Interviewer: This site on an Actinomycetes toxin mixes greasy side chains, which favor burial, with polar backbone groups, which need hydrogen-bond partners once water is displaced. How can a nanobody satisfy both?

The target is: MPELHRSARKHYHRDRLNDDAVRQAASHVLASWPLDDEDDPRRWLLIGMDSAGRTLELVTLTFDDGHEMILHAMIARPEYLREL

The starting nanobody is: QVQLVESGGGLVQAGGSLRLSCAASGFTRPINIMAWFRRAPGKEREFVAAIDLQVNMTFYTDSVKGRFTISRDHAKNTVSLQMNSLRPEDTAVYYCAAGVKSPGGPPRRLYWGQGTRVTVSA

Predicted complex (target, then binder):
């Protein structure tokens, strides 16, 4: 399971999210896009699903040793759902 | 050649049932997840239901919980959506989508079917 950075929690009150919902969405990904234009992109945008059937947008960072950290989470914006 | 083929759409009265089917073919990598989305006239495409094929876990948007059931069919890479207690607001084109496993971190993209129309009359 990816680590959660405190910045990932900034929208929890607005979107009624919690750590469990965010971790569920990170485990059940519909689509992903690199956010860096390098050969080995480290930041990824993910669209995933939580157990309540919500689609969340997440941003993850992958470190050199392969562990991942979630930096951002919110209810997926419609423009990303159109891009699926 | 990758292909998703939906079937089972049609016209039904409110309170009725339909069963949609989606068959995936031509995939060279394992399908990780299969899902149903729908688009009502004049509205954005919305998530309906999904099944994670690796762990057989199912997901539903709130408006369909208890009425719709996604299930894995006996046939390889085939899923069904059983739609019970249908309402006029369920009227939409229903699209099947498949997410394919990506080794080593390349982006996953959904593959889409052409859609099957469901009309629920009052």
């Amino acid at each position: 399971m990816p680590e959660l950075h405190r910045s990932a929690r900034k929208h929890y009150h607005r979107d009624r999210l919690n750590d469990d919902a965010v971790r569920q969405a990170a485990s059940h990904v519909l689509a992903s896009w690199p956010l860096d234009d390098e050969d080995d992109p480290r930041r990824w945008l993910l669209i995933g699903m939580d157990s309540a059937g919500r689609t969340l947008e997440l941003v993850t960072l992958t470190f050199d040793d392969g562990h991942e950290m979630i930096l951002h989470a919110m209810i997926a914006r419609p423009e990303y759902l159109r891009e699926l | 050649q990758v292909q998703l083929v939906e079937s089972g759409g049609g016209l039904v009265q409110a309170g009725g049932s339909l069963r949609l089917s989606c068959a995936a073919s031509g995939f060279t990598r394992p399908i990780n997840i299969m899902a149903w989305f729908r688009r009502a006239p004049g509205k954005e495409r919305e998530f309906v239901a999904a099944i994670d094929l690796q762990v057989n876990m199912t997901f539903y948007t709130d408006s369909v919980k208890g009425r719709f059931t996604i299930s894995r069919d006996h046939a390889k890479n085939t899923v069904s959506l059983q739609m019970n207690s249908l309402r006029p607001e369920d009227t939409a084109v229903y699209y099947c989508a498949a997410g394919v496993k990506s080794p080593g971190g390349p982006p996953r993209r959904l593959y889409w079917g052409q859609g099957t129309r469901v009309t629920v009359s009052a």

Designer: Every structure and outcome here is computed, with nothing measured. Numbering runs sequentially along each chain, without an antibody scheme. Each mutant is compared with the working design, the best so far.

Interviewer: Does M57T with P107W sacrifice binding strength?

Designer: Yes, predicted strength falls sharply. The binder's Met57, in CDR2, only grazes target His28, and its Pro107, in CDR3, grazes target Ser32. The mutant has no reliable placement, and such faint contacts don't explain why.

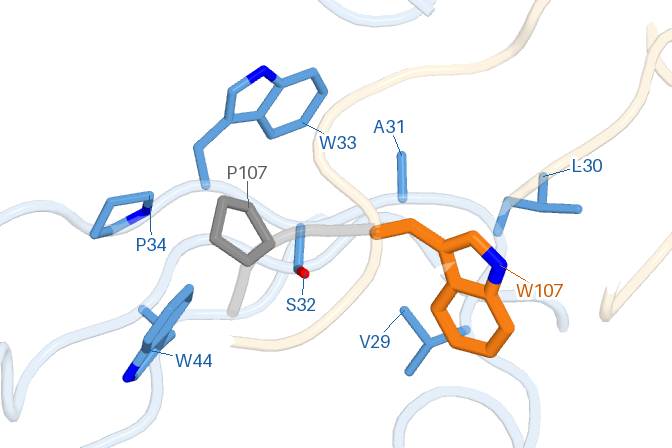
P107W near target Ser32 and Trp44, with the old side chain gray, the new one orange and target residues blue. Throughout, dashed lines are the polar contacts of just the one model drawn; the description keeps to bonds found in a majority of the models.

Interviewer: Is R108L with L110D a gain-of-affinity pair?

Designer: No, it greatly reduces predicted affinity, leaving no dependable complex. In CDR3, Arg108 ordinarily pairs backbones with target Ser32, while Leu110 rests against target Leu30 and Leu84. Burying a charged aspartate between leucines is plausibly costly, though neither replacement is tested alone.

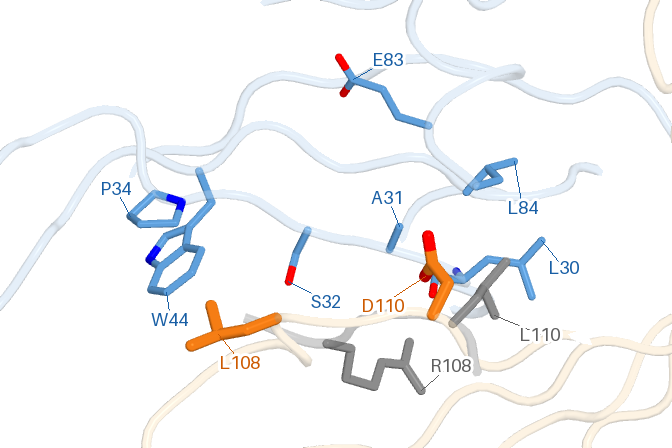
R108L and L110D with target Leu30, Ser32 and Leu84.

Interviewer: Would F59Y with R109K compromise the binder's hold?

Designer: Yes, severely in the prediction, and the docking becomes uncertain. Phe59 in CDR2 lies against target His28, Met49, Asp50 and Ser51, whereas Arg109 in CDR3 just brushes target Trp33. An added hydroxyl may fit poorly at 59, but the lysine could contribute.

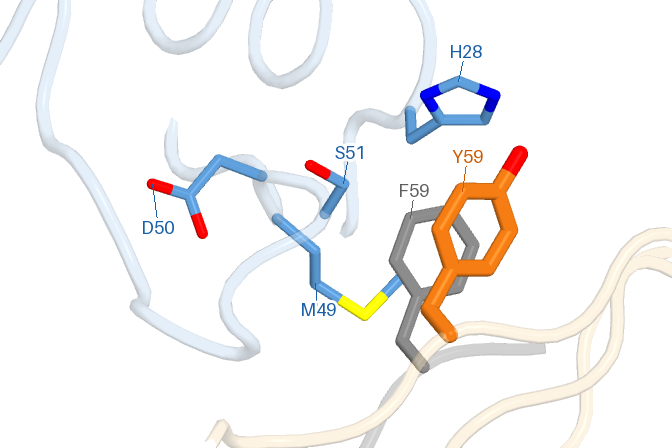
F59Y among target His28, Met49, Asp50 and Ser51.

Interviewer: Should I prioritize I33H with R109L when choosing binders to make?

Designer: No, predicted binding drops steeply, with no trustworthy arrangement of the chains. Ile33 in CDR1 covers target Leu30 and Met49, a greasy patch that polar histidine may suit poorly. Its effect can't be separated from losing the binder's Arg109.

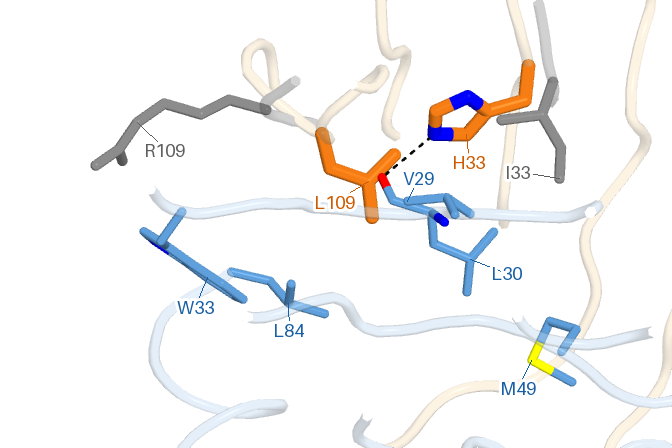
I33H and R109L with target Leu30, Trp33 and Met49.

Interviewer: How does D52L with R108I stack up against the working design?

Designer: Far behind on predicted binding, and without a credible pose. Leucine cannot reproduce the hydrogen bond from Asp52 in CDR2 to target His28. Isoleucine branches close to the backbone, which might disturb the pairing with target Ser32.

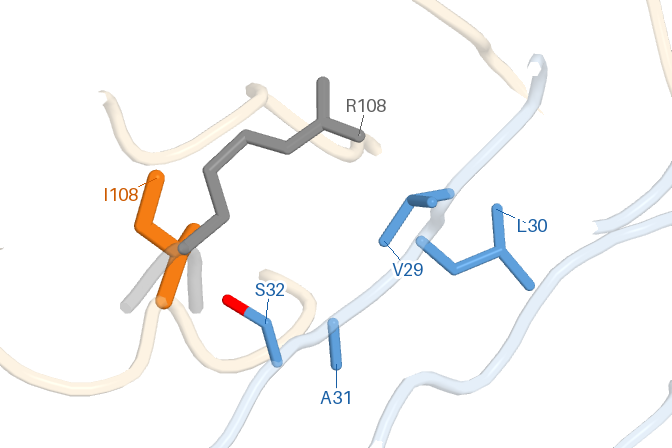
R108I beside target Val29 through Ser32.

Interviewer: Does F59I with P107Q sacrifice strength?

Designer: Yes, modelled binding weakens. The binder's Ile59 keeps target His28 and Met49 but misses Asp50 and Ser51, and its Ile33 and Phe47 also lose some packing. Gains elsewhere, including binder Gln107 and Pro106 against target Trp44, apparently don't compensate.

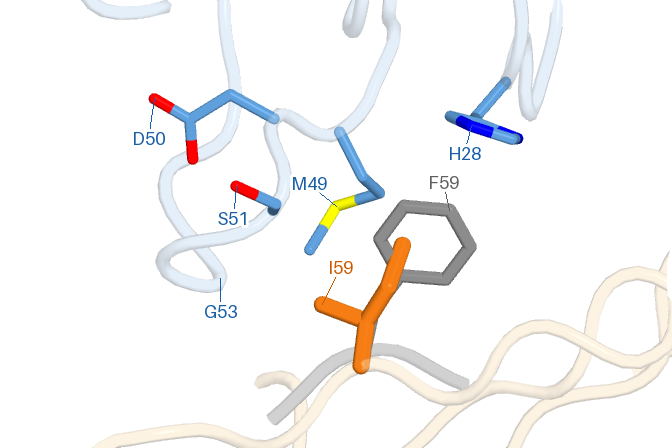
F59I with target His28, Met49, Asp50 and Ser51.

Interviewer: Does D52Q with R108V gain affinity?

Designer: No, computed affinity is much lower, and the binder can't be placed with confidence. These replacements again alter the residues bonding to target His28 and Ser32. A longer side chain at 52 or branching at 108 could be responsible.

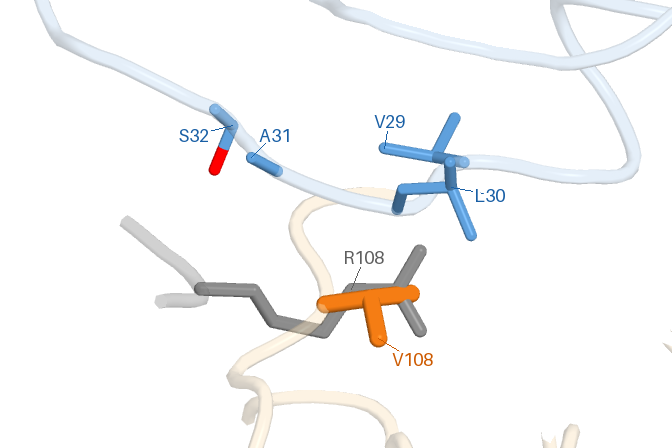
R108V beside target Val29 through Ser32.

Interviewer: Would F59M with P106E compromise the hold?

Designer: Unlikely; the predicted hold is about the same, so the starting sequence remains the working design. Binder Met59 retains only target His28 and Ser51, while Glu106, like the proline before it, hardly meets the target. Binder Ile33 and Phe47 lose the same packing as in the Ile59 mutant, so contacts alone don't explain this tolerance.

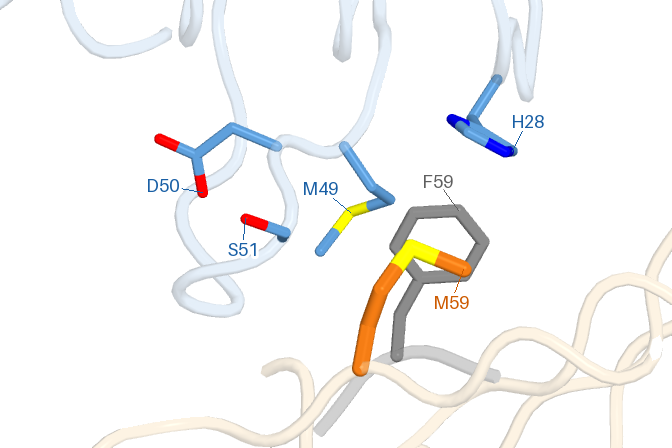
F59M with target His28, Met49, Asp50 and Ser51.

Interviewer: Should I prioritize P106Q with P107L?

Designer: No, expected binding falls. Both prolines only skim target Ser32. Binder Gln106 now reaches target Trp44, and Leu107 lies along target Val29 to Ala31, taking over the backbone pairing with Ser32 from binder Arg108. That suggests an unfavorable slip of the loop.

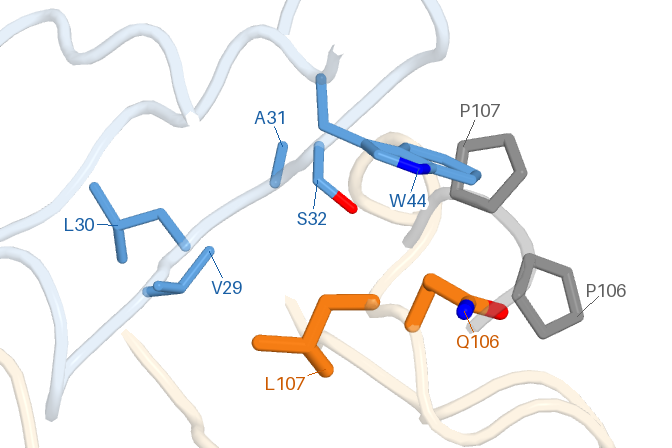
P106Q and P107L near target Ser32 and Trp44, with the old binder overlaid on the new pose.

Interviewer: How does P106M with R108Y stack up?

Designer: Ahead on predicted binding, and it becomes the working design. Binder Tyr108 keeps arginine's backbone bond to target Ser32 and adds packing against target Val29, Leu30 and Ala31. Binder Met106 stays peripheral, while Asp52 settles against target His28. The ring may help by covering nonpolar surface, although the replacements share the result.

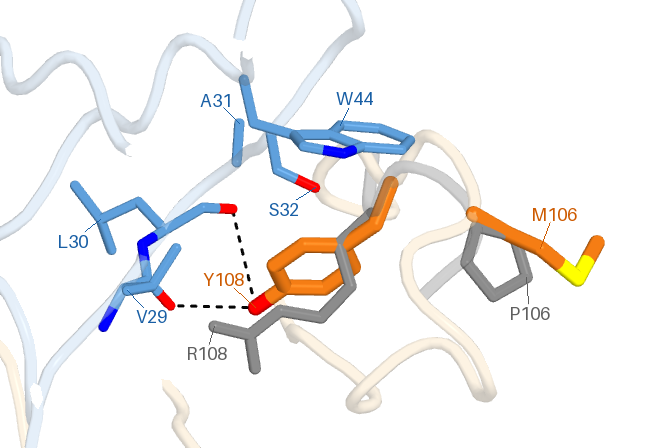
R108Y and P106M with target Val29 through Ser32 and Trp44.

Interviewer: Does G105T with P107L sacrifice strength?

Designer: No, predicted strength improves, and both carry forward. Binder Pro107, by now against target Pro34 and Trp44, gives way to a leucine contacting just the tryptophan. Position 105 stays marginal. Binder Tyr108 loses target Leu30, but Met106 now packs against target Trp44 and bonds through its backbone to target Ser32. P107L also appeared in a losing mutant, so its value may depend on its neighbors.

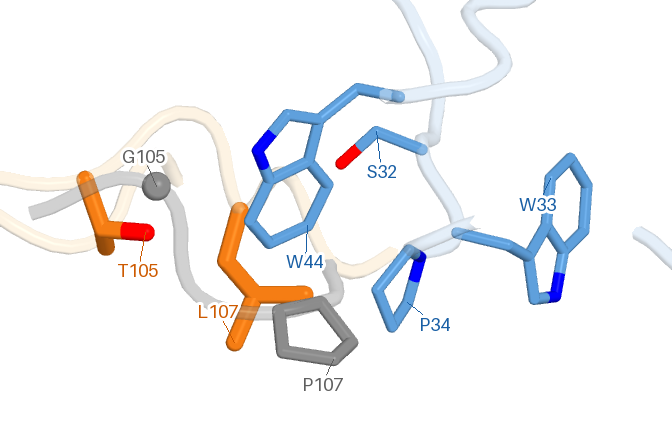
P107L and G105T near target Pro34 and Trp44.

Interviewer: Is R29L with G99S a gain-of-affinity pair?

Designer: Yes, computed affinity improves, and both join the working design. In CDR3, Gly99 scarcely reaches target Leu30, whereas serine packs there and hydrogen-bonds to the backbone of target Val29 and Leu30. Binder Ile33 also gains target His28. Satisfying backbone groups is a plausible explanation, since binder position 29 has no lasting contact either way, but serine isn't tested alone.

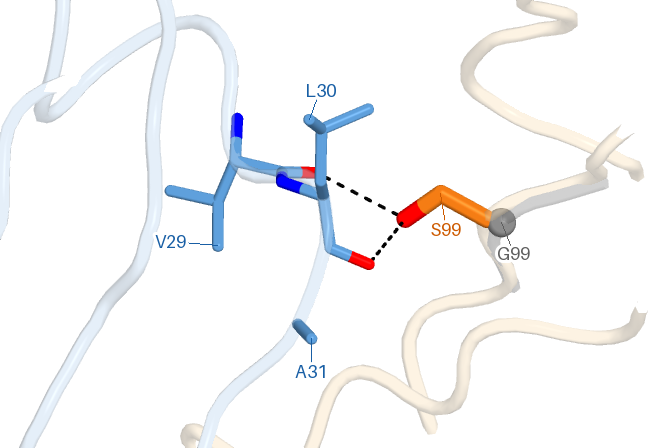
G99S beside target Val29, Leu30 and Ala31.

Interviewer: Would S99R with L107F compromise the hold?

Designer: Yes, the hold is predicted to loosen. Binder Arg99 keeps the bond to target Val29 but loses the one to Leu30, and binder Asp52 stops packing against target His28. Phenylalanine meets target Trp44 as leucine does, so I suspect the bulk at 99.

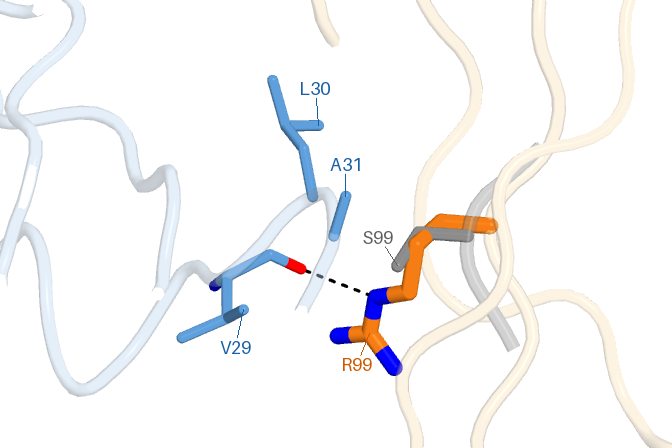
S99R beside target Val29, Leu30 and Ala31.

Interviewer: Should I prioritize N32E with D52A?

Designer: There's no particular reason; predicted binding is essentially unchanged, and neither is kept. Binder position 32, in CDR1, has no stable contact before or after. Alanine surrenders the hydrogen bond and packing with target His28, suggesting that these are dispensable here and that a lost bond may not explain the earlier setbacks involving position 52.

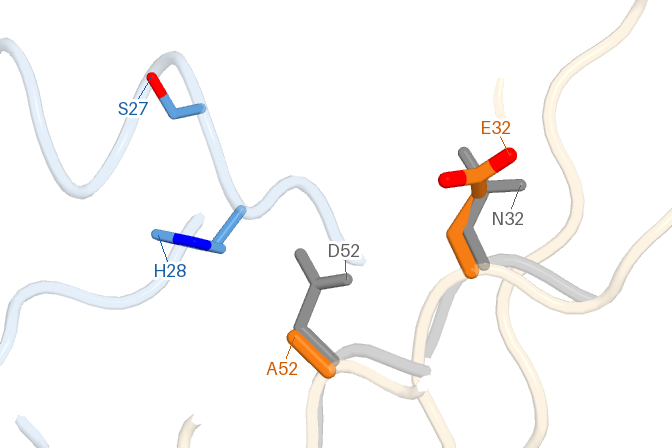
D52A and N32E with target Ser27 and His28.

Interviewer: How does V55T with M106Q stack up?

Designer: Roughly level on modelled binding, so the working design stands. Binder Gln106 keeps target Ser32, Trp44 and Glu68, exchanging packing with Leu46 for a hydrogen bond to Glu68. In CDR2, position 55 loses its faint touch on target His28, and Asp52 its bond there. The changes may offset each other or simply matter little.

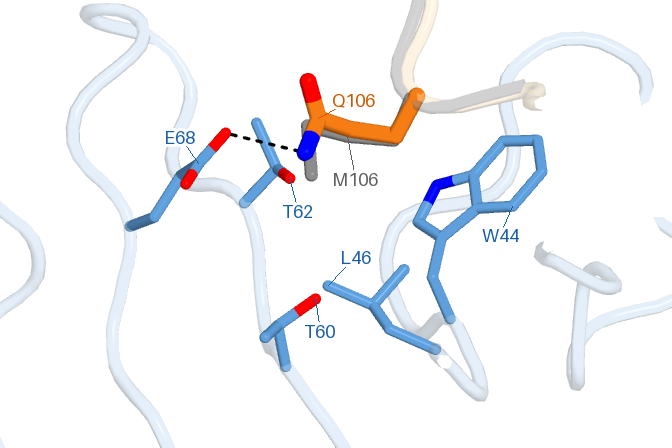
M106Q with target Trp44, Leu46 and Glu68.

Interviewer: Does D52N with V55S sacrifice strength?

Designer: No, predicted strength is about preserved, though neither is adopted. Binder Asn52 bonds and packs with target His28 as aspartate does, so the negative charge seems unnecessary. Serine gives up only a glancing contact with that histidine.

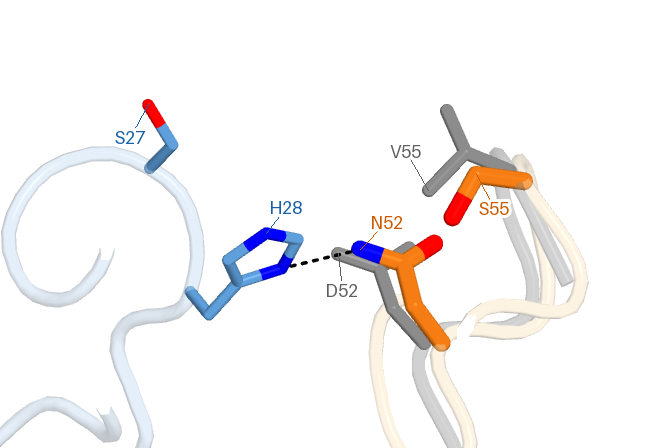
D52N and V55S with target Ser27 and His28.

Interviewer: Does Y108V with L110W gain affinity?

Designer: No, predicted affinity plunges. Both new side chains keep their predecessors' packing partners, but binder Val108 loses the backbone-to-backbone bond with target Ser32, and binder Ser99 loses its bonds to target Val29 and Leu30. Valine's branching or tryptophan's bulk may push CDR3 out of alignment.

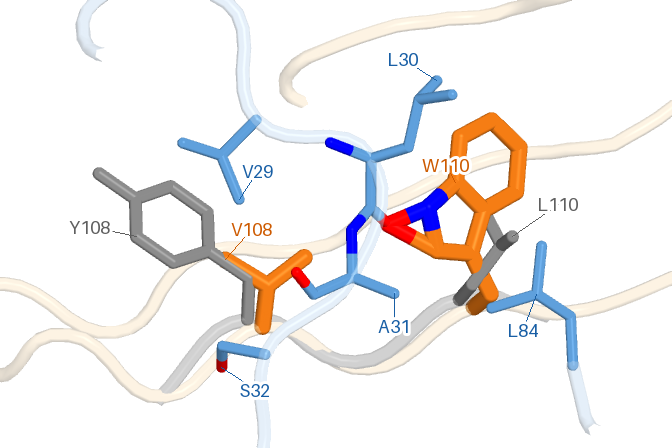
Y108V and L110W with target Val29 through Ser32 and Leu84.

Interviewer: Would F59Y with Y108F compromise the hold?

Designer: Yes, a weaker hold is expected. Binder Phe108 preserves tyrosine's contacts. Binder Tyr59 gains a hydrogen bond to target His28 but leaves target Met49, and the framework loses contact with target Thr55 and Ala52. That points tentatively to the hydroxyl at 59, which also featured in an earlier loss.

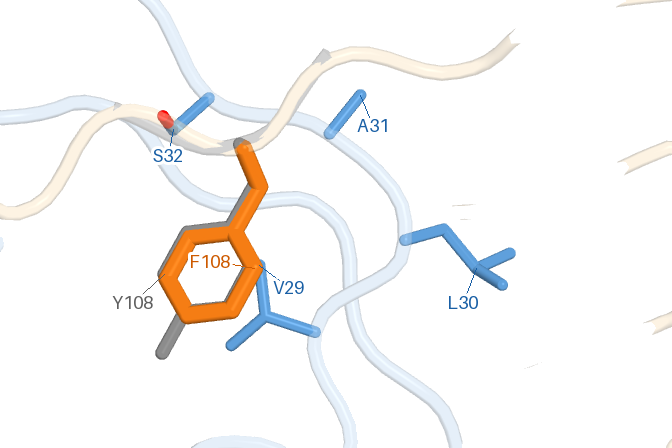
Y108F beside target Val29 through Ser32.

Interviewer: Which design comes out best overall?

Designer: The one carrying R29L, G99S, G105T, P106M, P107L and R108Y. It is predicted to bind far better than the start, with a confidently modelled interface.

Its sequence is: QVQLVESGGGLVQAGGSLRLSCAASGFTLPINIMAWFRRAPGKEREFVAAIDLQVNMTFYTDSVKGRFTISRDHAKNTVSLQMNSLRPEDTAVYYCAASVKSPGTMLYRLYWGQGTRVTVSA

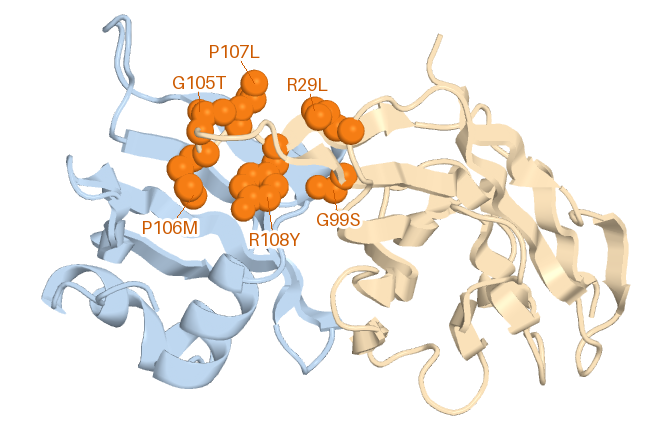
The final complex, with the target pale blue, the binder pale orange and side chains that differ from the start as orange spheres.

Interviewer: So what does this target want from a binder?

Designer: The predictions favor a CDR3 that hydrogen-bonds along target Val29 to Ser32 while covering the nonpolar surface nearby. On the binder, that means a small polar serine at 99, an aromatic ring at 108, leucine at 110 against target Leu30 and Leu84, and methionine or glutamine at 106 with leucine at 107 against target Trp44.

They also favor keeping the binder's hydrophobic Ile33, Phe47 and Phe59 around target Met49. In the framework, which no mutant varies, Phe37 and Trp112 cover target Leu84, Glu44 forms a salt bridge with target Arg82, and Arg45 bonds to the neighboring target backbone. Binder positions 52 and 55 appear tolerant of small replacements.

They disfavor mutants with tyrosine or isoleucine at 59, histidine at 33, arginine at 99, branched aliphatic side chains at 108, or aspartate or tryptophan at 110. All of these come paired with other replacements, so each warning is provisional. Across the mutants, added packing seems most useful when the hydrogen bonds to the target's backbone stay in place.